Student: How can an antibody grip a helical surface where acidic and basic side chains lie among small hydrophobic patches? That is the problem on this target, a chorismate mutase domain-containing protein from Methanomicrobiales.

Target: MSITEIREEIARVDMEILELIRKRQSLAGMMAQEKIRAGRPPVDPDQRDQVIARAVDVAVEAGIDPSGIKEIFSRLVLMSEQKQRGCMGDGNLP

Starting Fv: VH: QVQLVQSGAEVKKPGSSVKVSCKASGYTFKYSGMHWVRQAPGQGLEWMGVIDINDGETDYNQRFKGRVTITADESTSTAYMELSSLRSEDTAVYYCARDYMGLNIMDYWGQGTLVTVSS VL: DIVMTQTPLSLSVTPGQPASISCRSSRSLLSKFGSLLLHWYLQKPGQSPQLLIYKASNRFIGVPDRFSGSGSGTDFTLKISRVEAEDVGVYYCSQDLDGLITFGQGTKLEIK

Folding the sequences together gives this model.
Amino acid sequence: MSITEIREEIARVDMEILELIRKRQSLAGMMAQEKIRAGRPPVDPDQRDQVIARAVDVAVEAGIDPSGIKEIFSRLVLMSEQKQRGCMGDGNLP
Amino acid sequence: QVQLVQSGAEVKKPGSSVKVSCKASGYTFKYSGMHWVRQAPGQGLEWMGVIDINDGETDYNQRFKGRVTITADESTSTAYMELSSLRSEDTAVYYCARDYMGLNIMDYWGQGTLVTVSS
Amino acid sequence: DIVMTQTPLSLSVTPGQPASISCRSSRSLLSKFGSLLLHWYLQKPGQSPQLLIYKASNRFIGVPDRFSGSGSGTDFTLKISRVEAEDVGVYYCSQDLDGLITFGQGTKLEIK
Repeated sequence: MSITEIREEIARVDMEILELIRKRQSLAGMMAQEKIRAGRPPVDPDQRDQVIARAVDVAVEAGIDPSGIKEIFSRLVLMSEQKQRGCMGDGNLP
Repeated sequence: QVQLVQSGAEVKKPGSSVKVSCKASGYTFKYSGMHWVRQAPGQGLEWMGVIDINDGETDYNQRFKGRVTITADESTSTAYMELSSLRSEDTAVYYCARDYMGLNIMDYWGQGTLVTVSS
Repeated sequence: DIVMTQTPLSLSVTPGQPASISCRSSRSLLSKFGSLLLHWYLQKPGQSPQLLIYKASNRFIGVPDRFSGSGSGTDFTLKISRVEAEDVGVYYCSQDLDGLITFGQGTKLEIK
């Protein structure tokens, strides 16, 4: 496999990652709507910790750098919390 | 390395109860659920229930409701399944299995615990 | 309960040849978010089950790429492109659509 062929495959993987991030953000918006309906706050610290811990555990198991994965998922959680705050008016409940 | 190590085989009389333990290591126990699945001799797999260890919430297969109790002890990283009012048809190998990412997918399984119910 | 029906119940395959196992559900397994909630497990002789494929087509970590899953709605297929001796065992499909997990009755794969 050439360097060019490997770079093309990495680009395909990168596009898949971006599409999954877009989908994740769309689900965060849907979650915000359910939280408005249920009268729930936008941030759930226990759920945030669970998401990150699960990802780190899987990273260890898959032989992926766990500290790198922790940083990535911490960022993804911040992005989804930001989306929910925006949907719910600066993090205020309806 | 994820490991799920179950308690040893048991022989029980009809009408009694059994409590099988499943000790977990190699991951963050609190943040992964635990399923229980049984397999009667020569038969397929039958799901019994699951516990979300973080909040203690359980869901049970209705076929076992009232007889199955699933619990966990975070301090020892151990899940338990108790089956009461045992019958001969409860003779099976009982497995614990870790919930993958909260998705109701069982990625790592214990070695199994044979429970034999006979007079 | 959602009934999972596997065919065949037994399969004997020459090493190096392909194998195909079918799983049919009594209801569509397509979630409202577009995921197919169908999973495949292998139980090798004398061992606990192991996860092979989740959400119809995703290989679990460490599963060889000769295993592939496909399907939609109610009809699902597990394919092994070139069967090896280590692939012997019982294959189960499962579903988790409404939080109640049910399994197919199993397909025994043997080498002939």

Tutor: The structures and outcomes here all come from prediction, so real binding may differ. Numbering runs sequentially along each chain.

Initially, heavy-chain Thr28, Tyr31, Tyr100 and Met101 meet the target between Asp49 and Val58, while heavy-chain Val2, Arg98 and Asp107 lie by target Glu61. Light-chain Phe33 covers target Leu27 and Met30, and light-chain Ile61 rests on target Ala62.

Student: What does heavy-chain Y27E/G102R with light-chain F33M do?

Tutor: Predicted affinity is far lower. Originally, heavy-chain Tyr27 grazes target Asp57 and Glu61, and heavy-chain Gly102 grazes target Arg54. Both replacements could put like charges together, while the light chain loses an aromatic ring. The variant cannot be placed reliably, so this is inference.

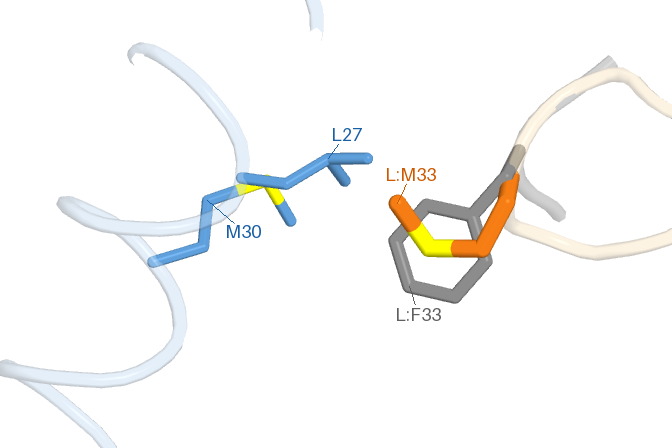
Light-chain F33M overlaid on the earlier pose, with the old side chain gray, the new one orange, and target Leu27 and Met30 blue. Throughout, dashed lines are the polar contacts of just the one model drawn; the discussion ignores those that don't recur across predictions.

Student: And heavy-chain Y27R/D52N with light-chain I61L?

Tutor: The calculation strongly disfavors it. Heavy-chain Asp52 has no steady contact to lose, whereas the other two positions touch the target. Without a dependable new pose, none can be singled out.

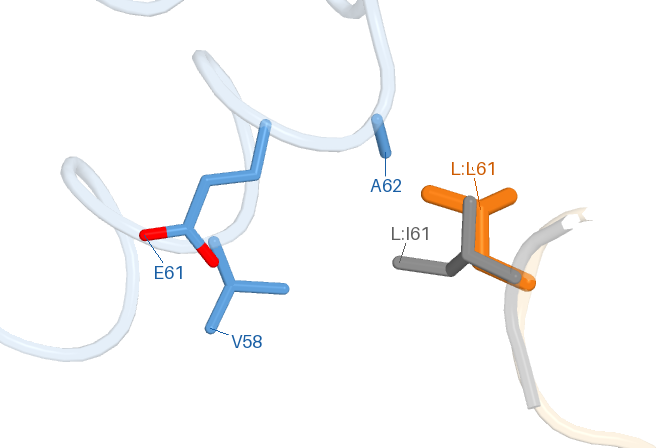
Light-chain I61L overlaid on the earlier pose, near target Val58, Glu61 and Ala62.

Student: What about heavy-chain T28S/G102F with light-chain I61V?

Tutor: It is predicted to be very damaging, and the pose is uncertain. Serine could in principle keep threonine's hydrogen bonds to target Asp57, but phenylalanine may crowd target Arg54, and valine may fall short of target Ala62.

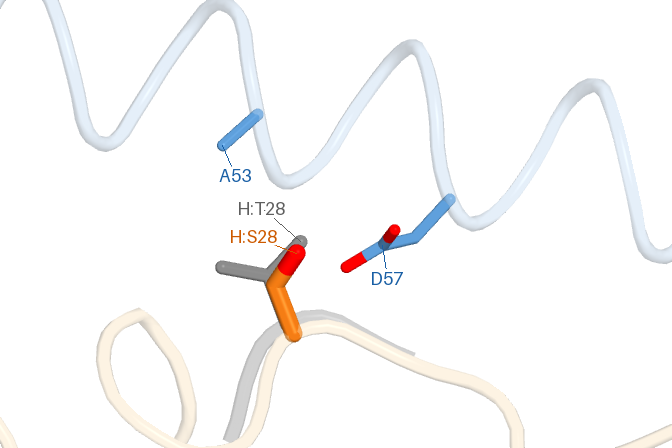
Heavy-chain T28S overlaid on the earlier pose, beside target Ala53 and Asp57.

Student: How does heavy-chain Y31F fare alone?

Tutor: The modelled interaction gets much weaker. This CDR-H1 tyrosine lies against target Asp49, Gln50 and Ala53 and makes a backbone hydrogen bond to Arg54. Removing just its hydroxyl leaves no reliable pose. The hydroxyl may suit these polar surroundings, though no specific contact shows why.

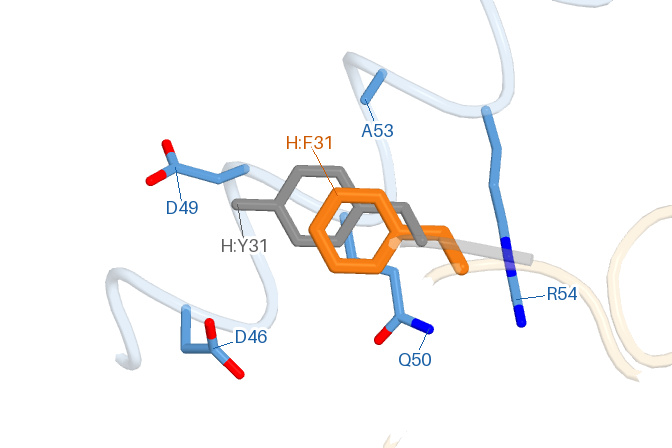
Heavy-chain Y31F among target Asp46, Asp49, Gln50, Ala53 and Arg54.

Student: And heavy-chain Y108K?

Tutor: Predicted affinity is higher, making this the incumbent, the design that further edits build on. The CDR-H3 tyrosine brushes target Glu61; lysine makes no steady contact, and heavy-chain Tyr100 loses its packing against target Val58. The contacts don't explain the gain, although positive charge might suit this acidic neighborhood.

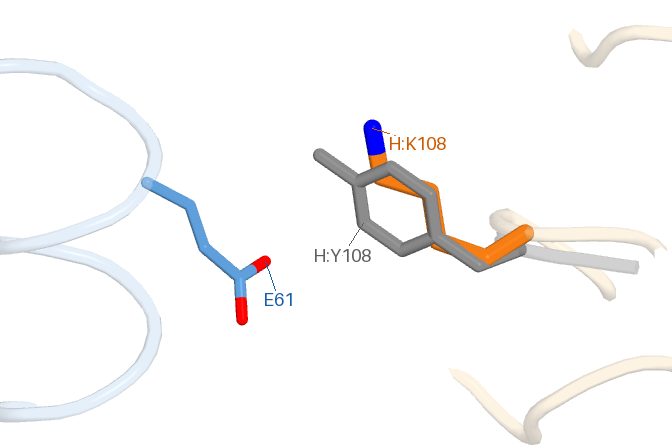
Heavy-chain Y108K near target Glu61.

Student: What follows from adding heavy-chain T28N/N104K/D107S?

Tutor: The set is predicted to be beneficial and is carried forward. In CDR-H1, Asn28 keeps both hydrogen bonds to target Asp57 and adds packing against it and Ala53. In CDR-H3, neither Lys104 nor Ser107 makes steady contact, but losing Asp107 plausibly relieves repulsion from target Glu61. Heavy-chain Tyr100 also regains target Val58. This round cannot apportion the credit.

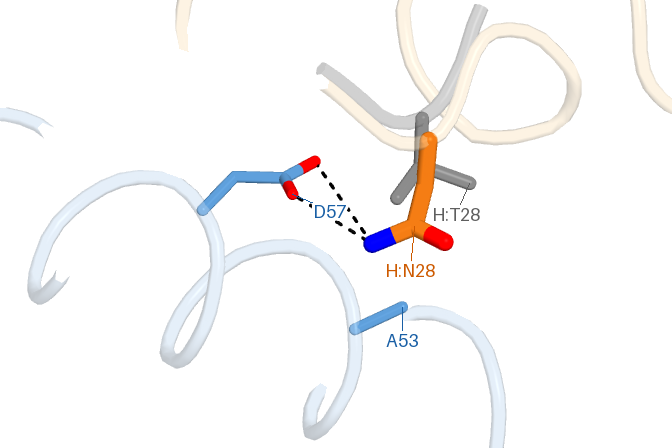
Heavy-chain T28N beside target Ala53 and Asp57.

Student: How about heavy-chain M106L/K108Y with light-chain S35N?

Tutor: This is favored by the calculation and becomes the incumbent. Restored heavy-chain Tyr108 again brushes target Glu61, while the other two positions have no steady target contact before or after. An effect on loop shape is conceivable, but the contacts leave the gain unexplained.

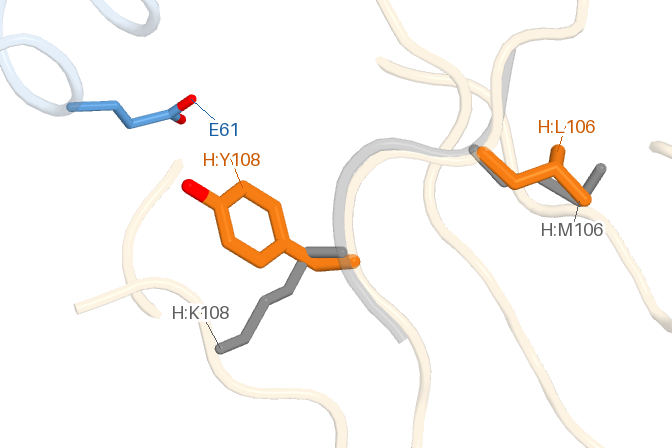
Heavy-chain M106L/K108Y with target Glu61.

Student: And heavy-chain Y31L/M101Q with light-chain F33Y?

Tutor: Predicted affinity falls far below the incumbent's. Heavy-chain Met101 normally leans on target Arg54 and shares a backbone hydrogen bond with it, and both replaced aromatics also pack against the target. Disturbing three contacts together may be too much; no trustworthy pose emerges.

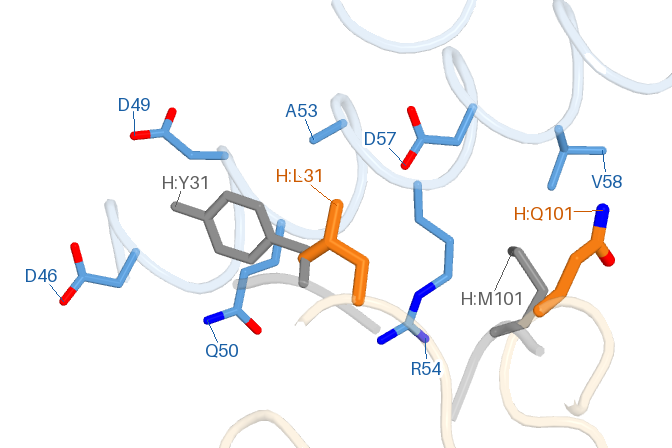
Heavy-chain Y31L/M101Q near target Asp49, Gln50, Ala53, Arg54 and Val58.

Student: What does heavy-chain Y31F/Y100H with light-chain F33G give?

Tutor: A much weaker modelled interaction. Here heavy-chain Phe31 keeps the tyrosine's contacts, but His100 only skims target Val58. Light-chain Gly33 loses target Leu27 and Met30 and merely grazes Lys23. Lost hydrophobic packing probably contributes, though Y31F is also damaging alone in the starting design.

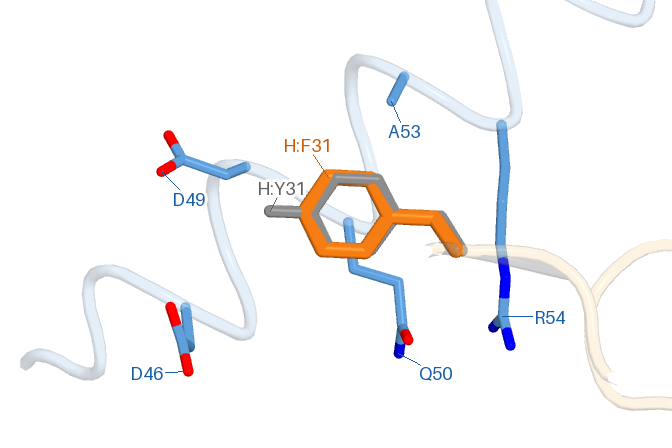
Heavy-chain Y31F with target Asp46, Asp49, Gln50, Ala53 and Arg54.

Student: And heavy-chain Y27K by itself?

Tutor: It is predicted to be strongly deleterious. Lysine might seem suited to target Asp57 and Glu61, which the tyrosine touches lightly, yet the pose becomes uncertain. Every variant with a charge here, of either sign, fares badly, suggesting that the ring may support CDR-H1's shape.

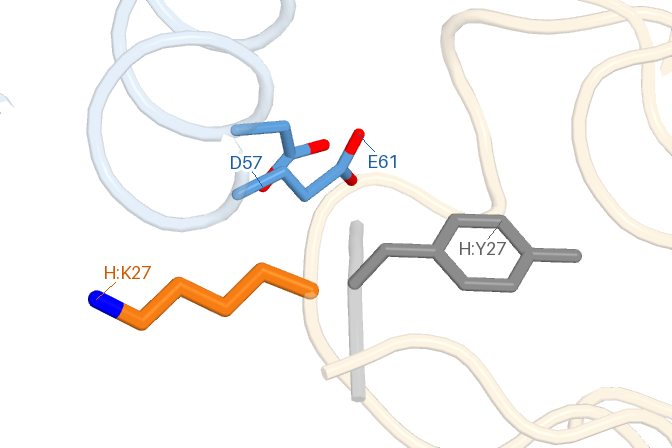
Heavy-chain Y27K overlaid on the earlier pose, near target Asp57 and Glu61.

Student: What happens with heavy-chain R98K and light-chain F33Y/I61L?

Tutor: Predicted affinity is lower. Heavy-chain Arg98's salt bridge to target Glu61 dwindles to a glancing contact, perhaps because lysine is shorter. Light-chain Tyr33 loses target Leu27 and Met30, a greasy patch that may not suit a hydroxyl. Light-chain Leu61 keeps the incumbent's packing against target Glu61 and Ala62, so the other edits are likelier causes.

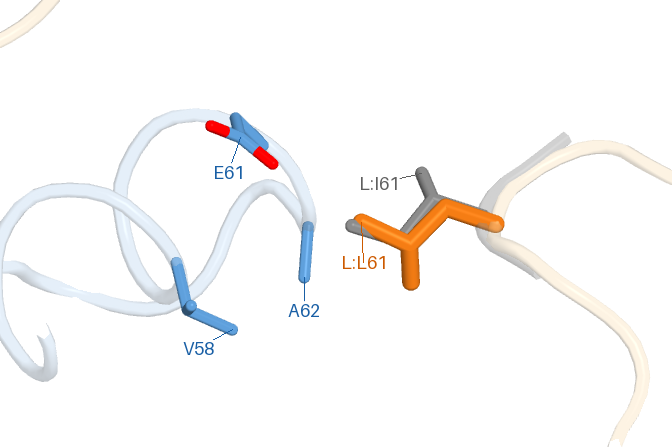
Light-chain I61L beside target Val58, Glu61 and Ala62.

Student: How does heavy-chain Y31L do alone?

Tutor: The calculation heavily disfavors it. Leucine keeps target Ala53 but loses Asp49, Gln50 and the hydrogen bond to Arg54, and heavy-chain Asn28 slips off target Ala53. Heavy-chain Met101 gains packing against target Val58, and light-chain Phe33 a backbone hydrogen bond to target Lys23, but these apparently cannot replace the broad ring.

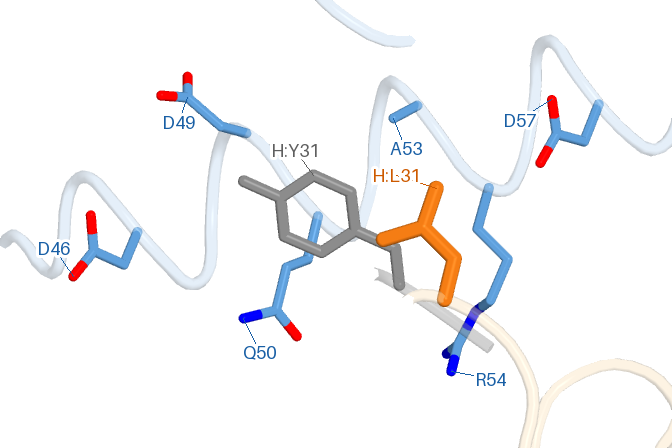
Heavy-chain Y31L among target Asp49, Gln50, Ala53 and Arg54.

Student: And heavy-chain Y100M/G102D/Y108F?

Tutor: The modelled interaction gets far weaker. Heavy-chain Asp102 gains a hydrogen bond to target Gln50 and a salt bridge with Arg54, and heavy-chain Phe108 still brushes target Glu61. However, heavy-chain Met100 loses target Val58. That loss, or the cost of desolvating aspartate and replacing a flexible glycine, may outweigh the new polar contacts.

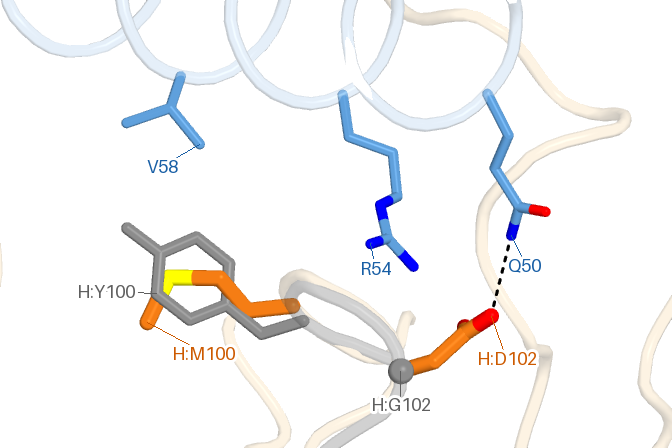
Heavy-chain Y100M/G102D with target Gln50, Arg54 and Val58.

Student: What does heavy-chain N28T do?

Tutor: It is predicted to be neutral, so the incumbent stays. Threonine keeps both hydrogen bonds to target Asp57 and the contact with Ala53, losing only packing against Asp57. This suggests that the earlier gain owes more to heavy-chain N104K or D107S.

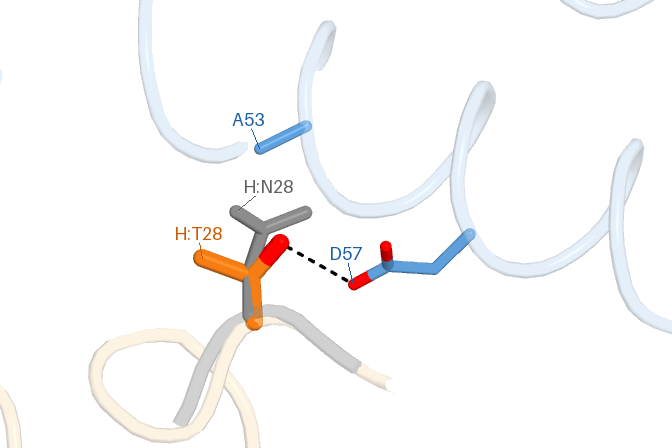
Heavy-chain N28T beside target Ala53 and Asp57.

Student: And heavy-chain Y31R with light-chain F33M/I61V?

Tutor: Predicted affinity is much lower. All three positions pack against the target in the incumbent, and the variant has no dependable pose. Arginine may be repelled by target Arg54, and the light-chain replacements may cover their patches poorly.

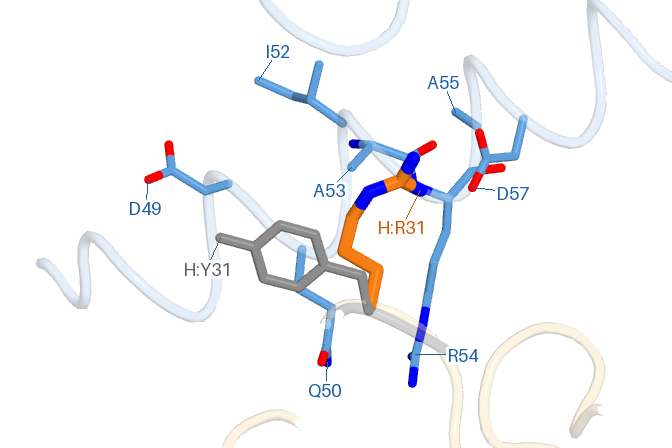
Heavy-chain Y31R overlaid on the earlier pose, near target Asp49, Gln50, Ala53 and Arg54.

Student: Which design comes out best?

Tutor: The one with heavy-chain T28N/N104K/M106L/D107S and light-chain S35N. Its predicted affinity is far higher than the start's, and its interface is modelled confidently.

Final Fv: VH: QVQLVQSGAEVKKPGSSVKVSCKASGYNFKYSGMHWVRQAPGQGLEWMGVIDINDGETDYNQRFKGRVTITADESTSTAYMELSSLRSEDTAVYYCARDYMGLKILSYWGQGTLVTVSS VL: DIVMTQTPLSLSVTPGQPASISCRSSRSLLSKFGNLLLHWYLQKPGQSPQLLIYKASNRFIGVPDRFSGSGSGTDFTLKISRVEAEDVGVYYCSQDLDGLITFGQGTKLEIK

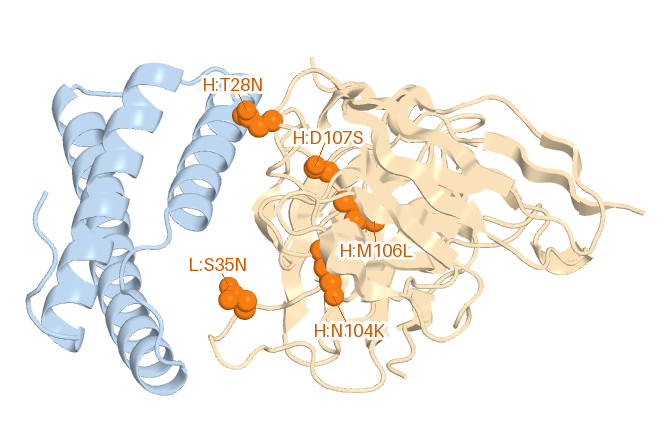
The final complex, with the target pale blue, the binder pale orange and side chains that differ from the start as orange spheres.

Student: So what does this target want from a binder?

Tutor: On the heavy chain, the predictions most clearly favor tyrosine at 31, across target Asp49 to Arg54, and at 27, despite its light contact. Heavy-chain position 28 accepts asparagine or threonine to hydrogen-bond with target Asp57.

Combined edits give less direct support for heavy-chain Arg98 against target Glu61, heavy-chain Tyr100 on target Val58, heavy-chain Met101 on target Arg54, and light-chain Phe33 over target Leu27 and Met30. They also lean toward a neutral heavy-chain residue at 107 and glycine at 102.

The predictions disfavor charging heavy-chain position 27, shrinking the contacting aromatics, or trading their packing for new polar bonds.